Minibinder substitutions against Staphylococcus Cys-tRNA(Pro)/Cys-tRNA(Cys) deacylase

The target was the Cys-tRNA(Pro)/Cys-tRNA(Cys) deacylase of Staphylococcus.

Target sequence: MAKKTNAMRLLDKHNVGYDIRTFEISDAHVEGAVVATKIGVSPDQVFKTLVLESADRDHFVCVIPVSAQLDLKSAAQQFHQKKLQLMPIDDLNRVTGYVRGGCSPLGMKTPLPTIIDCSALSQETIYISAGKRGVQMGVDSKTLISIGNARCAHIIK

Starting binder sequence: DKIRDEIAKIIKELFGPYVPKITQEGNHVYFIDEDGNIYIIRLETLVLYFPDEKGLEELRKKIEEFLKENPNPSLDDIQKFFAKIMKEQEEKQQ

Structure prediction before any mutation:
């Protein structure tokens, strides 16, 4: 059995079940819609984690469907920030403890303010990174929002 | 289940006058604001931190104090409140 990630450990701590799905990884970045196909679920169930940065270098987490585009203005409004932009990818490990293609909204080394797009509630189960490249976890959507200490809002175009 | 049900009752009773809509579905309580934004608290998670009658009394007191200091709380305020009190409970158990 592979070593459990911080995301898995968090769910285990709260006695929450999760559905592990794996797919082959390569040097090339795999698009989110391709991930959905590879793990055999609807793209509407697969969510990507984006980390945003303010001018003051504060960080904020957005979780949106892989097929959607983040509305940066809506996200900034929801976090009460004048302006937000995607954090430079080179800072991802330092800020979250995760790597590109393996960033989970659960179990980051420092808790960050998190918004999950409301479309998550249209799905009973959603799939997010388990915190390791090529590994997705399916989690009850309502449970994910609570355990992730997140709010739901509309943040996609 | 008795402690879980009492937690749900406390939350709905105390937050009800301060939040546009509060509903419960099974193990989850939903806080819904005027814009349709949603915060969800999992009751079994709260049971881990407030597992007995003494815990229920502490939870009620903490919510009452929060609402006194925050008479028009946003969902962000509520989320931060629950995160804070759960962290405080963990520190007491060390």
């Amino acid at each position: 059995m592979a070593k459990k990630t911080n995301a898995m450990r968090l769910l285990d701590k709260h006695n929450v079940g999760y559905d592990i799905r794996t797919f082959e990884i390569s040097d090339a970045h795999v698009e989110g819609a391709v991930v959905a196909t590879k793990i055999g679920v609807s793209p509407d169930q697969v969510f990507k984690t984006l980390v945003l940065e303010s001018a003051d270098r504060d960080h904020f987490v957005c979780v949106i469907p892989v097929s959607a585009q983040l509305d940066l203005k809506s996200a900034a409004q929801q976090f009460h920030q004048k302006k937000l932009q995607l954090m430079p990818i080179d800072d991802l490990n330092r800020v979250t403890g995760y790597v590109r293609g393996g960033c989970s909204p659960l179990g980051m080394k420092t808790p960050l303010p998190t918004i999950i797009d409301c479309s998550a509630l249209s799905q009973e189960t959603i799939y997010i990174s388990a915190g390791k490249r090529g590994v997705q976890m399916g989690v009850d959507s309502k449970t994910l929002i609570s355990i992730g200490n997140a709010r739901c809002a509309h943040i996609i175009k | 289940d008795k402690i879980r049900d009492e937690i749900a009752k406390i939350i709905k009773e105390l937050f009800g006058p301060y939040v546009p809509k509060i509903t419960q579905e099974g193990n989850h309580v939903y806080f819904i604001d005027e814009d349709g934004n949603i915060y969800i608290i999992r009751l079994e998670t709260l049971v881990l931190y407030f597992p007995d009658e003494k815990g229920l009394e502490e939870l009620r007191k903490k919510i009452e104090e929060f609402l006194k200091e925050n008479p028009n709380p946003s969902l962000d305020d509520i989320q931060k409140f629950f995160a804070k009190i759960m962290k405080e409970q963990e520190e007491k158990q060390q």

All structures and changes in binding described here were computed, and none was measured experimentally.

The first design combined Y30→E, N37→D and Y49→D in the binder and was strongly disfavored by the calculation. Y30 had rested against target K142 and N37 against target A153, while Y49 had grazed target K13 and H14. The variant could not be placed reliably, and no single acidic substitution could be blamed. The starting sequence remained the working design.

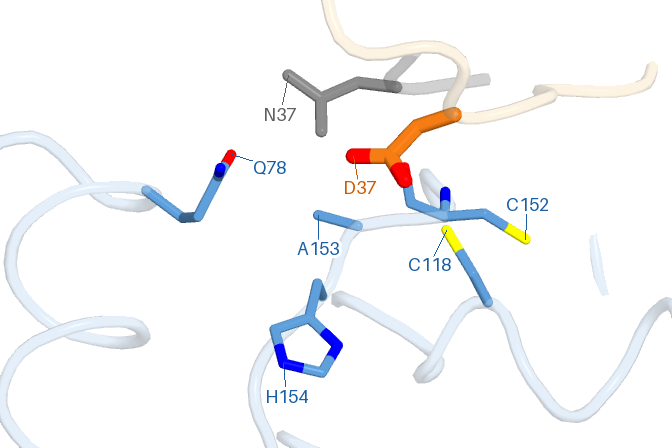
N37→D laid onto the earlier pose near target Q78, C152 and A153, with the old side chain gray, the new one orange and target residues blue. Dashes in these pictures mark polar contacts in a single prediction; some don't hold up in repeat predictions, and the text doesn't count them.

R42→M, in the binder's third strand, was predicted to be harmful. Arginine had hydrogen-bonded to the backbone of target H14, which a methionine side chain cannot do. That loss may explain why no dependable binding arrangement emerged.

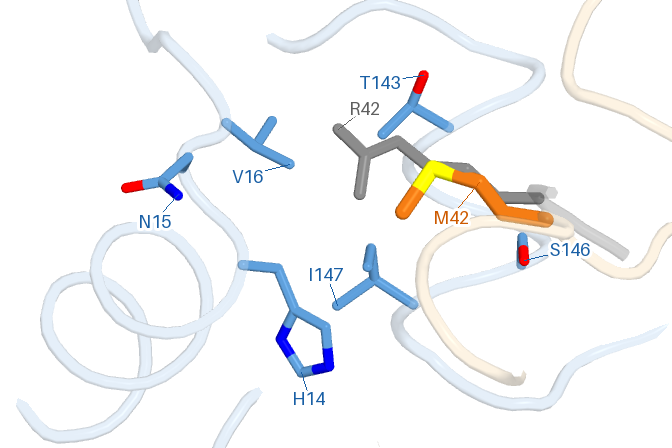
R42→M near target H14, S146 and I147.

With L48→M, in the binder's second helix, predicted affinity increased. Both side chains lay against target H14, so the contacts offered no clear explanation, though the longer, more flexible methionine may have fitted the ring better. M48 entered the working design.

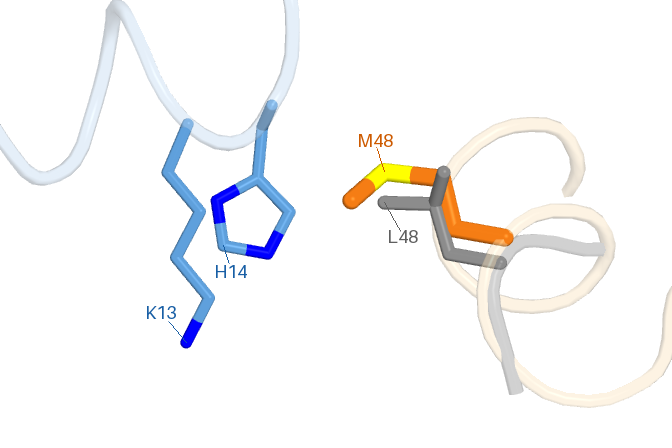
L48→M beside target K13 and H14.

A design carrying E25→D, A83→F and E90→R was expected to be a weaker binder. D25 only brushed target K142, and F83 settled against target P111 and N149, but the charge reversal at binder position 90 removed a salt bridge to target K13. That was a plausible cost, although it was not tested separately.

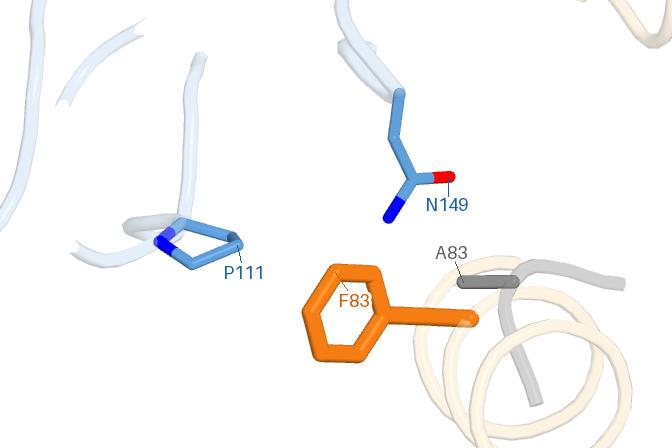
A83→F beside target P111 and N149.

Y30→I, in the binder's second strand, left predicted affinity about the same and was not kept. Isoleucine leaned on target K142 as tyrosine had, suggesting that this contact did not require an aromatic ring. Elsewhere, binder E25 gained a salt bridge to that lysine, and binder R42 lost contact with target T143.

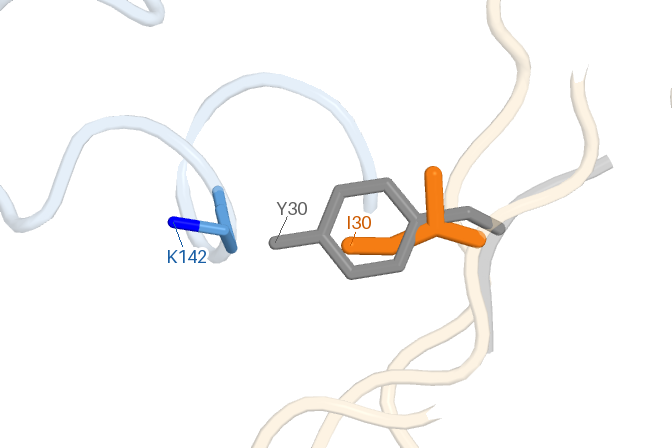
Y30→I beside target K142.

Together, H28→Y, M48→T and Y49→H were predicted to be very harmful. Y28 preserved the histidine's contacts with target K142 and T143, but neither T48 nor H49 held on to the target. Other losses included the bond from binder R42 to the backbone of target H14. A loosened grip around H14 may have been responsible, though the three effects could not be separated.

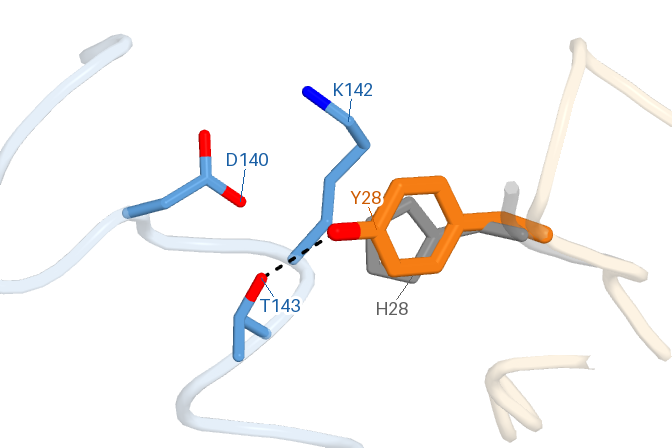
H28→Y near target D140, K142 and T143.

The calculation disfavored M48→Q. Glutamine stayed against target H14 and added a hydrogen bond to it, while binder Y49 gained packing on that histidine and binder T45 lost it. The extra polar bond apparently did not make up for methionine's nonpolar surface.

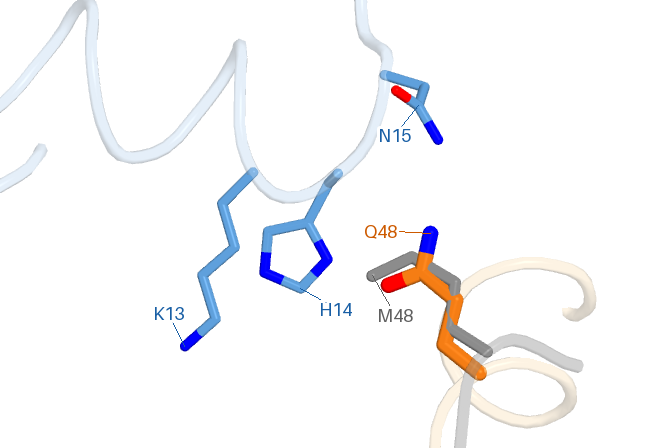
M48→Q near target K13, H14 and N15.

Predicted affinity decreased sharply with R42→Y, and no trustworthy complex was obtained. Arginine had linked the backbone of target H14 with target T143 and S146. As with methionine, the result suggested that this spot suited a long, positively charged hydrogen-bond donor.

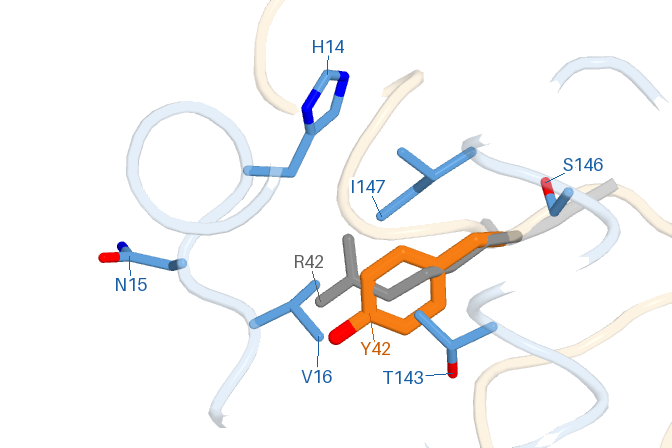
R42→Y near target H14, T143 and S146.

Y39→H, in the binder's third strand, was expected to give a weaker binder. Tyrosine had only skimmed target A150, whereas histidine hydrogen-bonded to its backbone. The contacts did not account for the decline.

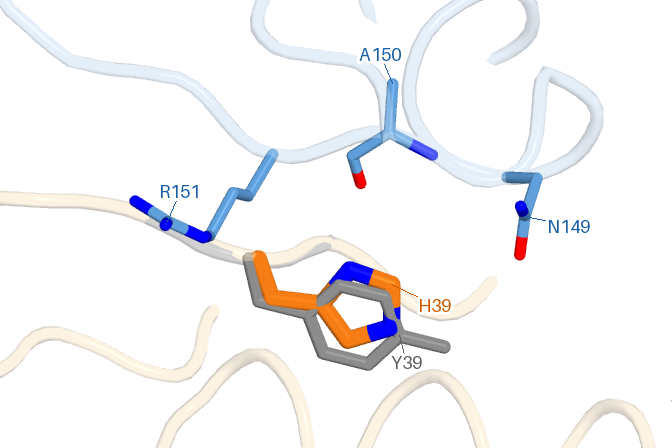
Y39→H beside target N149, A150 and R151.

M48→D was predicted to be harmful. The short, charged aspartate scarcely reached target H14, again pointing to a preference for a long nonpolar side chain. Binder Y39 and Q79 gained contacts around target N149 and R151, while hydrogen bonds to target T143 and S146 disappeared.

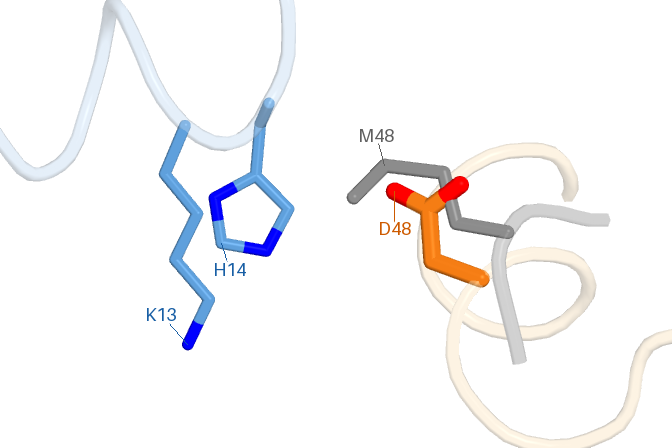
M48→D beside target K13 and H14.

Y39→S was predicted to be harmless, with no clear gain, and was not adopted. Serine made only glancing contact with target A150 and R151. The tyrosine ring, itself hardly engaged, seemed dispensable in this working design.

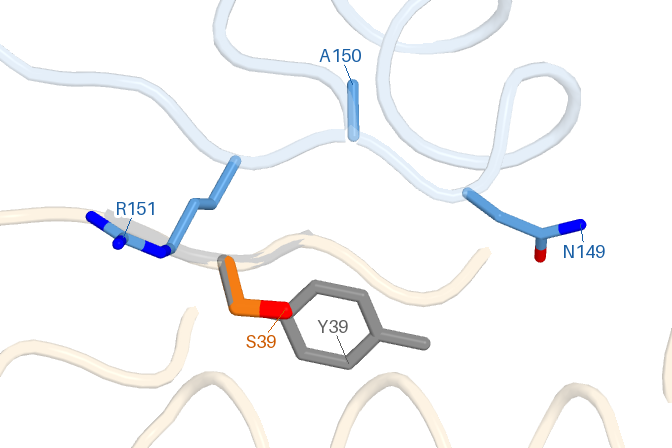
Y39→S beside target N149, A150 and R151.

N37→R was heavily disfavored by the calculation. In the working design, this third-strand asparagine had hydrogen-bonded to target Q78, but with arginine the binder's placement became uncertain. A long cation may have been hard to accommodate right beside the backbone pairing of binder I38 with target C152.

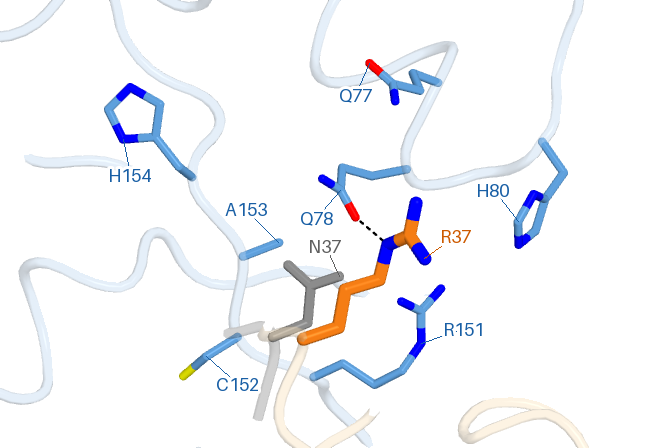
N37→R near target Q78, R151, C152 and A153.

With M86→R, in the binder's fourth helix, predicted affinity increased greatly. Methionine had made no lasting contact, whereas arginine hydrogen-bonded to the backbones of target S146 and I147 and lay against target N149. Carbonyls at the end of a helix often lack partners, so arginine probably capped this target helix. Binder Y39 also gained a bond to target N149, although binder H28 and I40 lost theirs to target T143 and S146. R86 joined M48 in the working design.

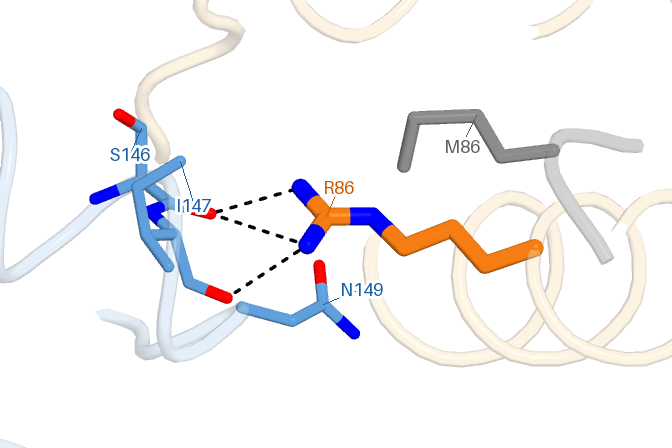
M86→R beside target S146, I147 and N149.

T45→S, in the binder's second helix, made little difference to predicted affinity, and threonine was retained. Serine kept the hydrogen bond to target H14 but gave up the packing, suggesting that threonine's methyl group contributed little.

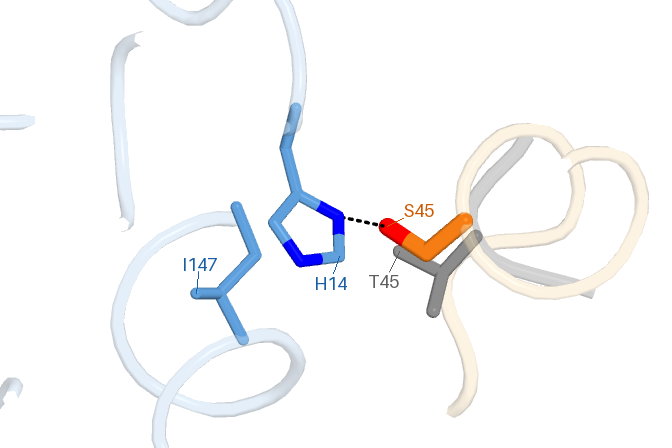
T45→S near target H14 and I147.

The combination of D1→S, N27→D and E90→D was favored by the calculation. Binder positions 1 and 27 sat in loops without stable target contacts before or after, and D90 kept the salt bridge to target K13 with a shorter side chain. The contacts did not reveal which substitution helped, and all three were carried forward.

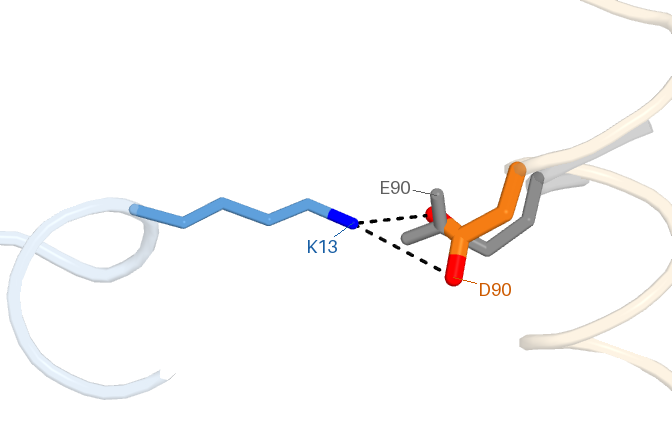
E90→D beside target K13.

A83→Y, in the binder's fourth helix, decreased predicted affinity. Alanine had lightly touched target N149. Tyrosine reached target P111, but packing was lost between binder Y39 and target N149 and between binder D76 and target R151. The bulky ring may have disturbed its neighbors, which would also fit the earlier design containing F83.

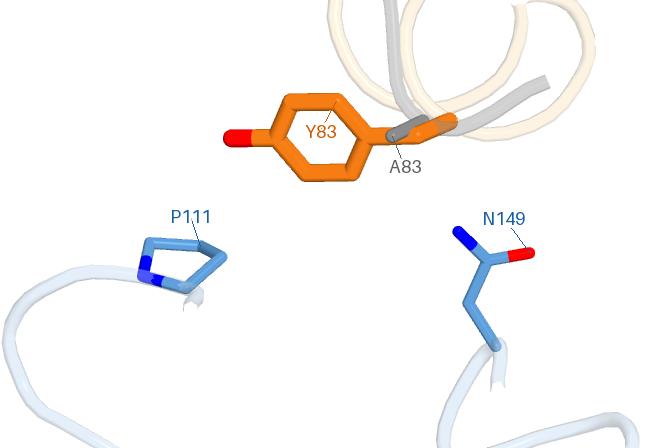
A83→Y beside target P111 and N149.

The best design overall carried D1→S, N27→D, L48→M, M86→R and E90→D. Its interface was modelled with confidence, and it was expected to be a much stronger binder than the starting sequence.

Final binder sequence: SKIRDEIAKIIKELFGPYVPKITQEGDHVYFIDEDGNIYIIRLETLVMYFPDEKGLEELRKKIEEFLKENPNPSLDDIQKFFAKIRKEQDEKQQ

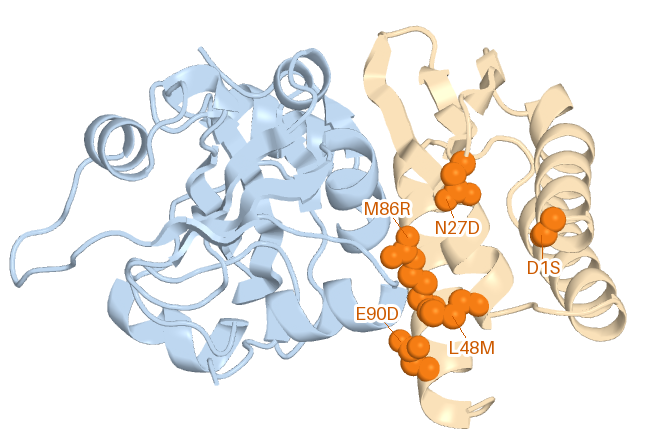
The final complex, with the target pale blue, the binder pale orange and side chains that differ from the start shown as orange spheres.

Taken together, the predictions favored a binder that offered arginines to the target's backbone: R42 to target H14, and R86 to target S146 and I147. Against the target helix bearing K13 and H14, they favored a long nonpolar methionine at binder position 48, accepted either serine or threonine at 45, and were consistent with an acid at 90. Binder position 37 was best left as asparagine, facing target Q78, while either tyrosine or isoleucine at 30 served against target K142. The modelled interface also rested on binder residues that were never varied: I38 paired with the backbone of target C152, I40 lay against target L121 and I145, and D76 and Q79 engaged target R151.

The predictions argued against methionine or tyrosine at binder position 42, polar replacements at 48, arginine at 37, histidine at 39 and a large aromatic at 83. A positive charge at 90 was also suspect, although it was only tried in combination.